# Mutating a nanobody against a Tox-SHH domain

The target was a bacterial Tox-SHH domain-containing protein.

Target sequence: MRKGEINYVHFNKTHKDSLPKPKGDGPNGGRLQSHHGLQQEWVKNNFSQYGYDSKLAPTITVETGKGLPHTIITNAQTARRNERVASGVGKWSTTLQEEMQFMVGDLTKAGFSRDTTSQVLEQQYKMLDKLGVKYERIDY

Starting nanobody, numbered sequentially rather than by an antibody scheme: QVQLQESGGGLVQAGGSLRLSCAASGNIDNILSRGWYRQAPGKEREFVAGIFSKRINYADSVKGRFTISRDNAKNTVYLQMNSLKPEDTAVYYCAAFDPFDAKRYWGQGTQVTVSS

Predicted structure:
């Protein structure tokens, strides 16, 4: 299974609590890394009015490497950003609802189960509730 | 593999209209955006109009004159070009973007020529 990252997926309570646990070899020859659900640069450009703190935001530990889940996710994030730049629509112009939908699609493509994807979303919703951010739940 | 097929190009007088079509086939489940680009002789290919998820964007040079739309049942995207000008003369390419391939797929292009 190229997606052996699933066997090492851990839901961290905060980014602080996840460091440095992801430092280690993953089960598929990659490296375990902490990943935020919402991309940090997007948050800087879209959540400046909220009390977002990346150290307190929920993370998931995933494996980075050629063809491995974290690389699939980050490559897709980068590809979408580059497409927005090339088309002149604004580098960080996506809405929160679009970003949450992309998160679901990225996790699905990386081979995570529906249950894992749901848990990632619930952690995001809990954070958004605490920040007072309005959102609609993702139906997938 | 995504295959794109353009149609609807041709010769038209300035002030006229054309409607371009772009049918998509193949592995289209992950396509995030569809759009139109154009390339005049000796120039680089430039963005014309695009649909990104549910949002639409136009190059400034075509706003108010061109309209992009899609028919999901036919996997086809259209470019309605009104009030055409000689400077709109170009080969028009449709494009589709898959973020997981990090690749923009292209059709073969259709010539649009606007005479004065």
């Amino acid at each position: 299974m190229r997606k052996g990252e699933i066997n090492y997926v851990h839901f961290n309570k905060t980014h602080k609590d996840s460091l440095p646990k992801p430092k280690g070899d993953g089960p598929n020859g990659g490296r375990l890394q902490s990943h935020h659900g919402l991309q940090q640069e997007w948050v800087k450009n879209n959540f400046s009015q909220y009390g977002y703190d990346s150290k307190l935001a929920p993370t998931i530990t995933v494996e980075t490497g050629k063809g491995l889940p974290h690389t699939i996710i980050t490559n897709a994030q980068t590809a979408r950003r580059n497409e927005r730049v090339a088309s002149g629509v604004g580098k960080w112009s996506t809405t929160l609802q679009e970003e949450m939908q992309f998160m679901v699609g990225d996790l699905t493509k990386a081979g995570f189960s529906r249950d894992t994807t749901s848990q990632v979303l619930e952690q995001q919703y809990k954070m958004l509730d605490k920040l007072g951010v309005k959102y609609e739940r993702i139906d997938y | 593999q995504v295959q794109l097929q353009e149609s609807g190009g041709g010769l038209v007088q300035a002030g006229g209209s054309l409607r371009l079509s772009c049918a998509a086939s193949g592995n289209i489940d992950n396509i995030l955006s569809r759009g139109w680009y154009r390339q005049a002789p000796g120039k680089e290919r430039e963005f014309v109009a695009g649909i990104f998820s549910k949002r639409i964007n136009y190059a400034d040079s075509v706003k108010g004159r061109f309209t992009i739309s899609r028919d999901n049942a036919k996997n086809t995207v259209y470019l309605q070009m009104n009030s055409l000008k000689p400077e709109d003369t170009a080969v028009y390419y449709c494009a589709a973007f898959d973020p997981f391939d990090a690749k923009r797929y292209w059709g073969q292009g259709t010539q649009v020529t606007v005479s004065s």

None of these binders was made or tested; all structures and binding effects are predictions.

## The CDR loops and the target's helical face

In round 1, a variant changing arginine 55 to lysine and phenylalanine 97 to isoleucine was set against the starting design, and its predicted binding was far inferior. In CDR2, Arg55 had hydrogen-bonded to the target's Ser93 and formed a salt bridge with its Glu98. In CDR3, Phe97 had rested against target Ala79, Arg80 and Glu83. The smaller replacements may have lacked the reach, but the variant could not be placed reliably, and neither mutation could be blamed alone.

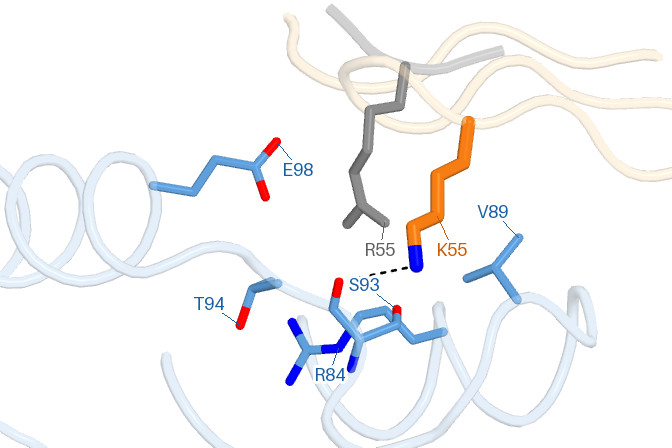
Binder arginine 55 (gray) to lysine (orange), with target residues including Ser93 and Glu98 in blue. Dashes in these pictures mark polar contacts in a single prediction; the text follows the consensus of the predictions, so the two can differ.

Round 2 changed alanine 102 to leucine in CDR3, and the predicted consequence was weakened binding. Ala102 had only grazed target Ala79, whereas leucine lay against both Ala76 and Ala79. Some contacts formed elsewhere, but the binder's Leu32, Phe52 and Phe97 lost touch with target Arg80, Glu83 and Ala79, respectively. The added bulk seemed to shift the whole fit.

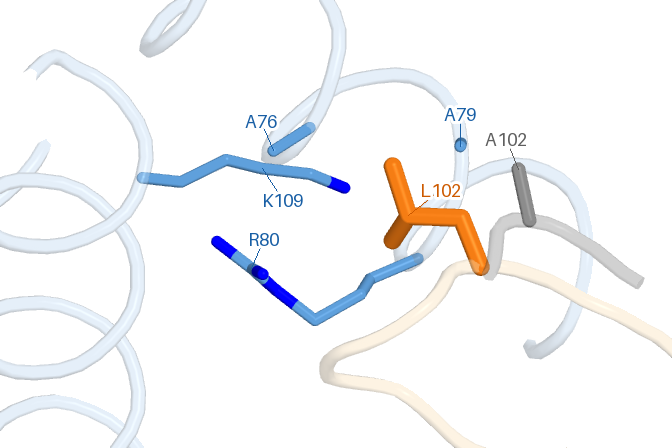
Binder alanine 102 to leucine near target Ala76 and Ala79, with the old binder overlaid on the new pose.

With serine 53 to aspartate and alanine 102 to threonine, the round 3 binder was predicted to grip the target far worse. Ser53, in CDR2, had sat at the fringe of target Glu98, so aspartate may have introduced charge repulsion. With no dependable model of the complex, that remained a guess, and threonine's share was unknown.

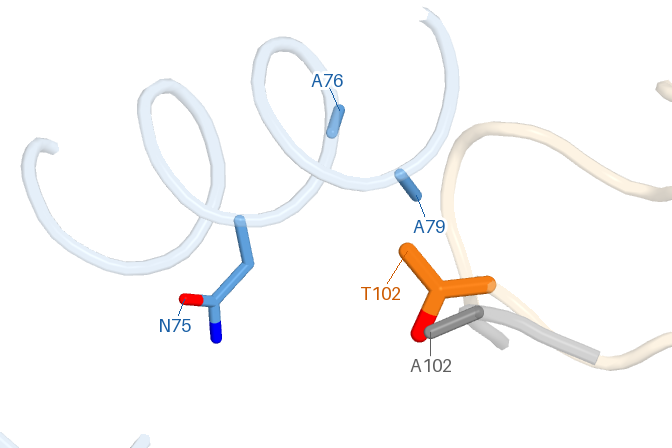
Binder alanine 102 to threonine near target Asn75, Ala76 and Ala79, with the variant overlaid on the earlier pose.

When round 4 introduced leucine 32 to arginine and alanine 102 to isoleucine, the computed verdict was impaired binding. Leu32, in CDR1, had nestled against the target's Arg80 and Phe102, while arginine merely brushed its Gln101. Isoleucine reached target Ala76 and Ala79, as leucine had, and contacts again shifted elsewhere, with binder Ser33 losing its hydrogen bond to target Glu83. Either mutation could have been responsible.

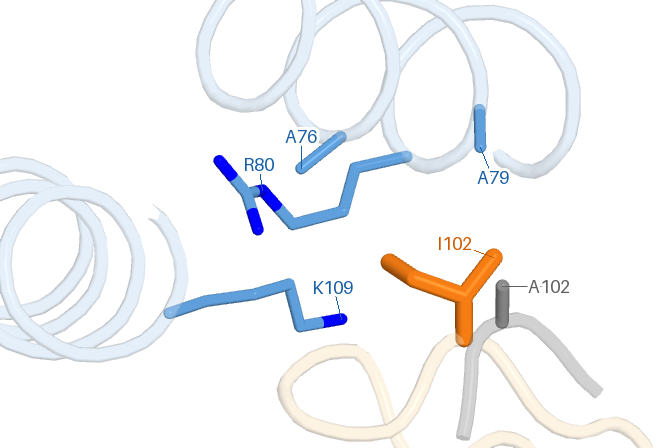
Binder alanine 102 to isoleucine near target Ala76 and Ala79, with the old binder overlaid on the new pose.

Carrying phenylalanine 100 to lysine, the round 5 design was expected to be a far weaker binder than the running best. The CDR3 ring had lain across target Ala76, Asp106 and Lys109. Lysine offered only a backbone hydrogen bond to Lys109 and made no salt bridge with Asp106, while the binder's Pro99 slipped off target Ala76. This patch apparently suited a broad ring better than a flexible, positive chain.

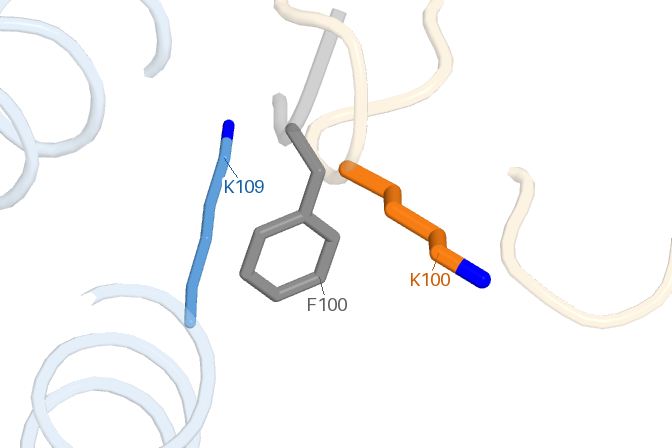
Binder phenylalanine 100 to lysine near target Lys109, with the old binder overlaid on the new pose.

Round 6 compared asparagine 30 to glycine plus leucine 32 to glutamate with the running best, and modelled binding was far inferior. Asn30 had scarcely reached target Lys109, whereas Leu32 had supplied nonpolar contact with target Arg80 and Phe102. Burying a charge there may have been costly, or glycine may have loosened CDR1. The variant's placement was too uncertain to tell.

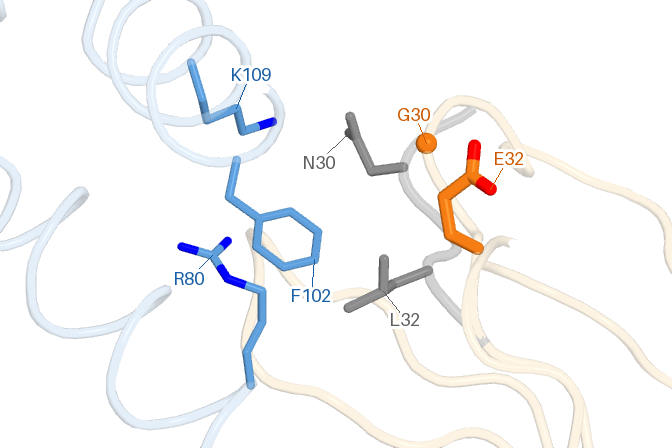
Binder leucine 32 to glutamate and asparagine 30 to glycine, overlaid on the earlier pose near target Arg80, Phe102 and Lys109.

Round 7 paired arginine 55 to threonine with proline 99 to tyrosine, and the predicted consequence was greatly weakened binding. Threonine could not reproduce the salt bridge to target Glu98, and tyrosine put a large ring where compact Pro99 had met target Ala76 and Arg80. Both were plausible liabilities, but no trustworthy pose emerged.

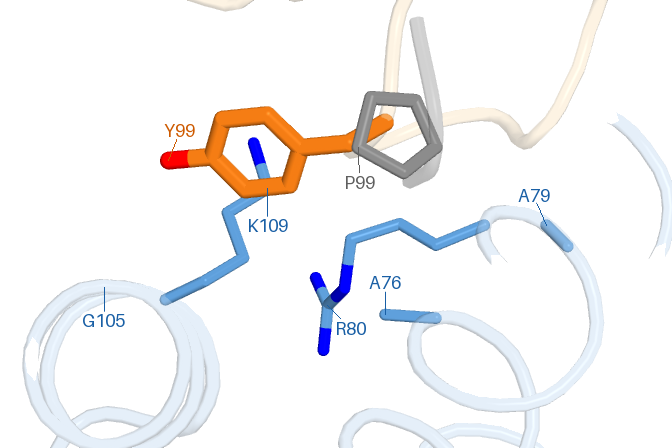
Binder proline 99 to tyrosine near target Ala76 and Arg80, with the variant overlaid on the earlier pose.

## CDR3 along the helix from Asn75 to Glu83

With proline 99 to alanine alone, the round 8 binder was predicted to grip the target worse. Alanine hardly reached target Arg80, and neighboring Phe100 came away from target Ala76 and Asp106, despite gaining a backbone hydrogen bond to Lys109. Proline probably both filled space and helped position the loop. The starting design remained the running best.

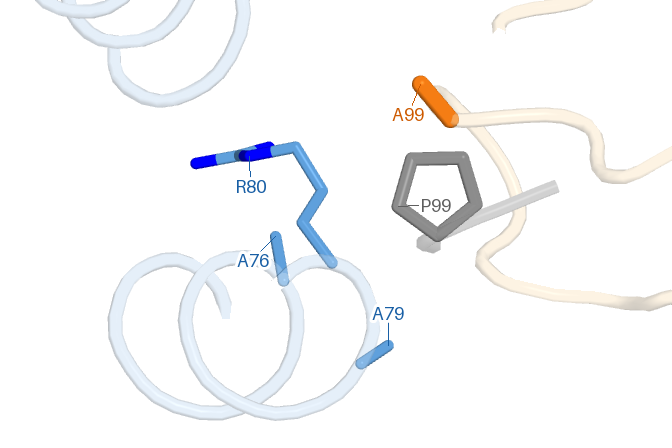
Binder proline 99 to alanine beside target Ala76, Ala79 and Arg80.

When round 9 introduced alanine 102 to glutamate, the computed verdict was improved binding. In place of alanine's glancing contact with target Ala79, glutamate lay against target Asn75 and hydrogen-bonded to it, although binder Arg55 lost its hydrogen bonds to target Ser93. Since leucine had fared worse here, the benefit probably came from reaching a polar partner rather than from size alone. This design became the running best, and Glu102 was carried forward.

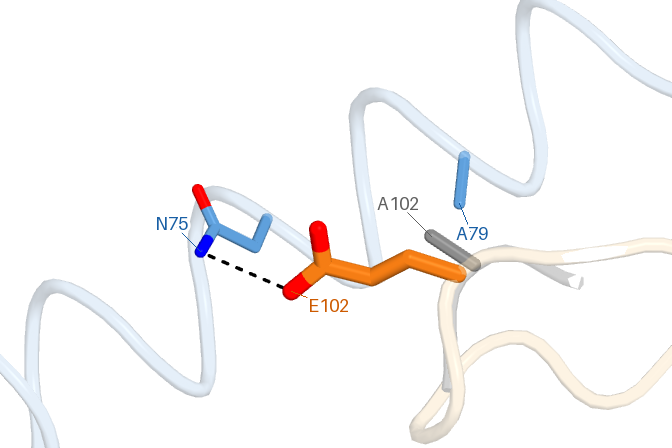
Binder alanine 102 to glutamate beside target Asn75 and Ala79.

Carrying phenylalanine 97 to histidine, the round 10 design was expected to bind more weakly than the new running best. Histidine still met target Ala79 and Glu83 but no longer Arg80. The binder's Arg55 regained a hydrogen bond to the backbone of target Ser93, apparently without compensating. The smaller, more polar ring seemed to cover this helix less well, and Phe97 stayed.

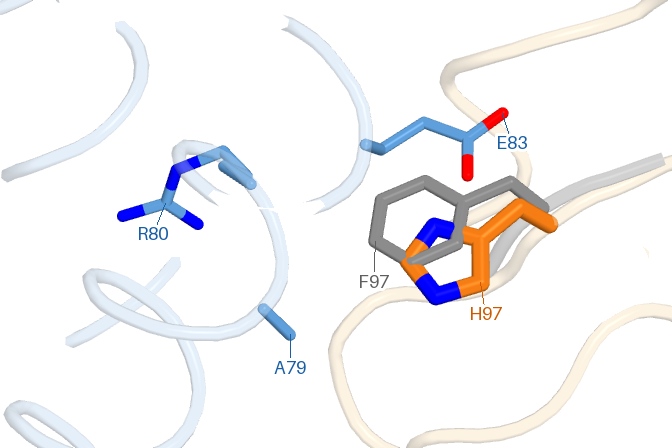
Binder phenylalanine 97 to histidine beside target Ala79, Arg80 and Glu83.

## The aromatic residues of CDR2 and CDR3 and their neighbors

In round 11, a variant with phenylalanine 52 to tyrosine and phenylalanine 100 to tyrosine was set against the running best, and its predicted binding was superior. Tyr52 kept its ring against target Glu83, Arg84 and Val89 while adding a hydrogen bond to Arg84. Tyr100 likewise stayed on target Ala76, Asp106 and Lys109, adding hydrogen bonds to the Asp106 side chain and the backbone of Gly105 and Asp106.

Tyrosine's hydroxyl apparently supplied polar contacts without sacrificing the fit of the ring. Neither mutation was tried alone, so the credit belonged to the pair, and both joined Glu102 in the running best.

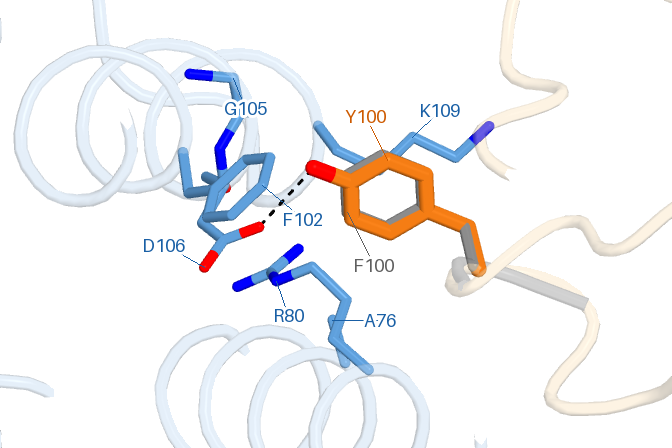
Binder phenylalanine 100 to tyrosine among target Ala76, Gly105, Asp106 and Lys109.

Round 12 combined asparagine 57 to glycine with proline 99 to aspartate, and the predicted consequence was roughly preserved binding. In CDR2, glycine gave up Asn57's hydrogen bonds to the backbone of target Ser87 and Gly88. Asp99 kept proline's contact with target Arg80 and added a salt bridge to it. Gains and losses may have balanced, and neither mutation was kept.

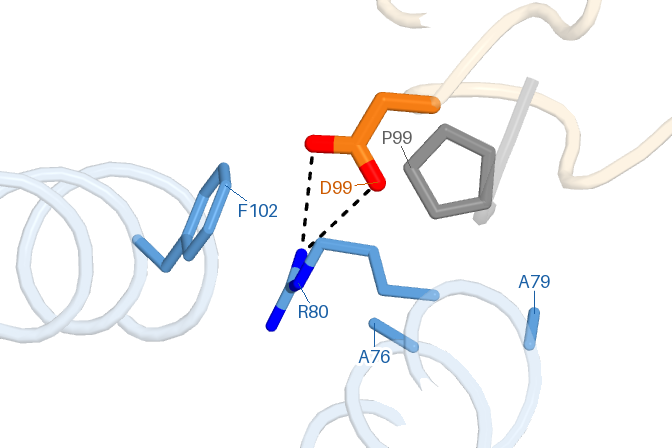
Binder proline 99 to aspartate beside target Ala76, Ala79 and Arg80.

With phenylalanine 97 to tryptophan and arginine 104 to asparagine, the round 13 binder was predicted to hold the target far less tightly. Tryptophan touched the same target residues as phenylalanine. Asn104, however, found no stable partner where Arg104 had formed a salt bridge with target Glu83, and the binder's framework Phe47 lost contact with target Ser87. The missing bridge was a natural suspect, though the bulkier ring could also have disturbed the fit.

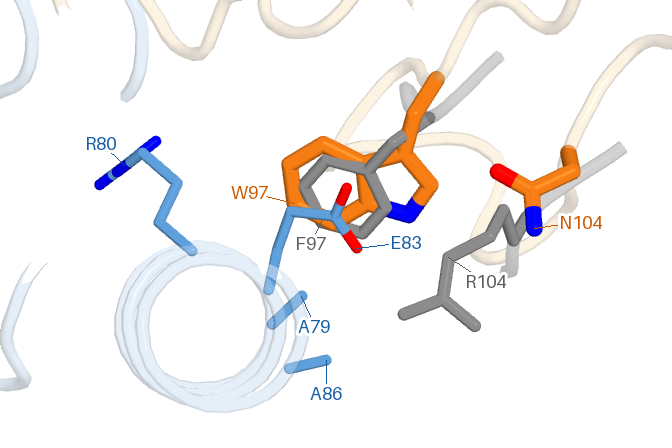
Binder phenylalanine 97 to tryptophan and arginine 104 to asparagine beside target Ala79, Arg80, Glu83 and Ala86.

When round 14 introduced tyrosine 52 to aspartate and tyrosine 100 to tryptophan, the computed verdict was severely impaired binding. Asp52 lost the ring's contacts and put a negative charge near target Glu98, while binder Ser33 lost its hold on target Glu83. Trp100 still hydrogen-bonded to the side chain of target Asp106, but no longer to the nearby backbone. Repulsion and lost packing in CDR2 plausibly contributed, though the mutations' effects could not be separated.

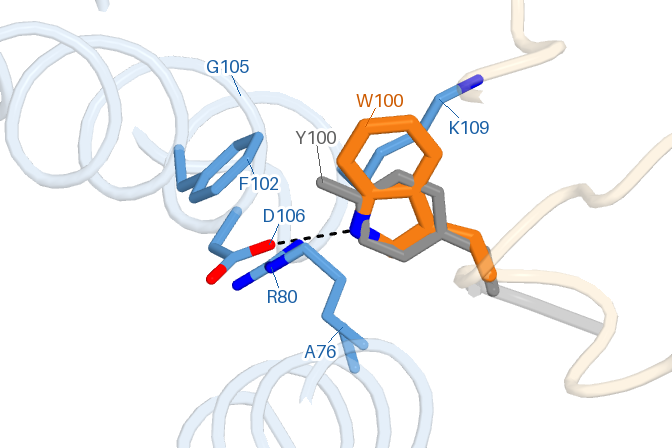
Binder tyrosine 100 to tryptophan among target Ala76, Gly105, Asp106 and Lys109.

Carrying only proline 99 to aspartate, the round 15 design was expected to bind about as well as the running best. The salt bridge to target Arg80 appeared again, and binder Glu102 gained contact with target Ala76. However, Tyr100 lost touch with that alanine and gave up its hydrogen bonds to the backbone of target Gly105 and Asp106. The trade seemed even, which also suggested that removing Asn57 in round 12 had cost little. Pro99 stayed.

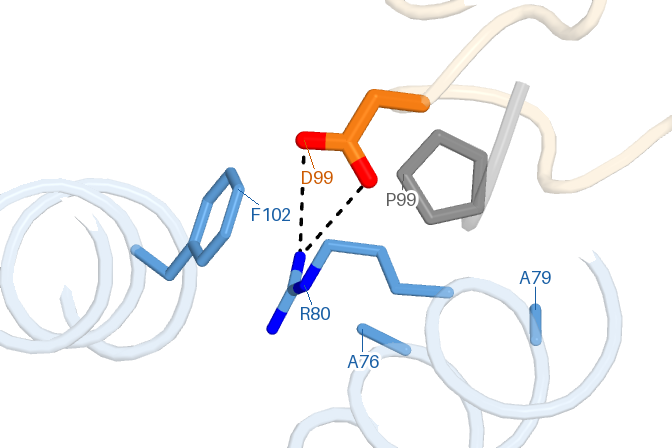
Binder proline 99 to aspartate beside the target's Ala76, Arg80 and Phe102.

## The whole interface

The overall best design came from round 11 and carried Tyr52, Tyr100 and Glu102. Its interface was modelled with confidence, and its predicted binding was far better than the starting design's.

Final sequence: QVQLQESGGGLVQAGGSLRLSCAASGNIDNILSRGWYRQAPGKEREFVAGIYSKRINYADSVKGRFTISRDNAKNTVYLQMNSLKPEDTAVYYCAAFDPYDEKRYWGQGTQVTVSS

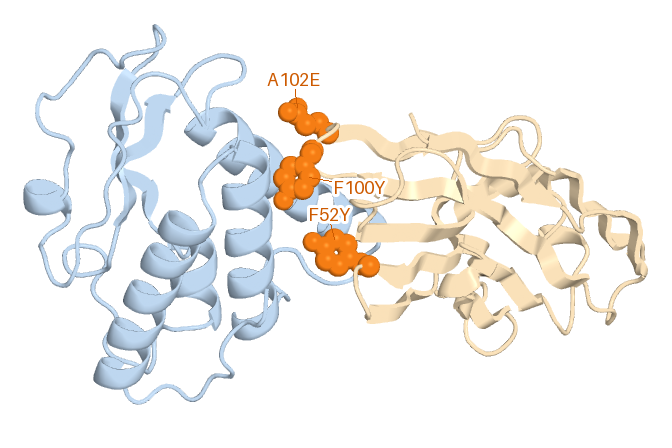
The final complex, with the target pale blue, the binder pale orange and the mutated side chains Tyr52, Tyr100 and Glu102 as orange spheres.

The predictions favored aromatic rings at binder positions 52, 97 and 100. Phenylalanine suited 97, against target Ala79, Arg80 and Glu83, while tyrosines at 52 and 100, as a pair, added hydrogen bonds around target Arg84 and Asp106. Binder position 102 did best with glutamate reaching target Asn75, and position 99 accepted proline or aspartate against target Arg80.

They also favored keeping the binder's nonpolar Leu32, and its Arg55 and Arg104 opposite target Glu98 and Glu83, although these were only changed alongside other mutations. The clearest choices to avoid were lysine at 100, histidine at 97, alanine at 99 and leucine at 102. More tentatively, the predictions argued against acidic side chains at binder positions 52 and 53, close to the target's Glu98.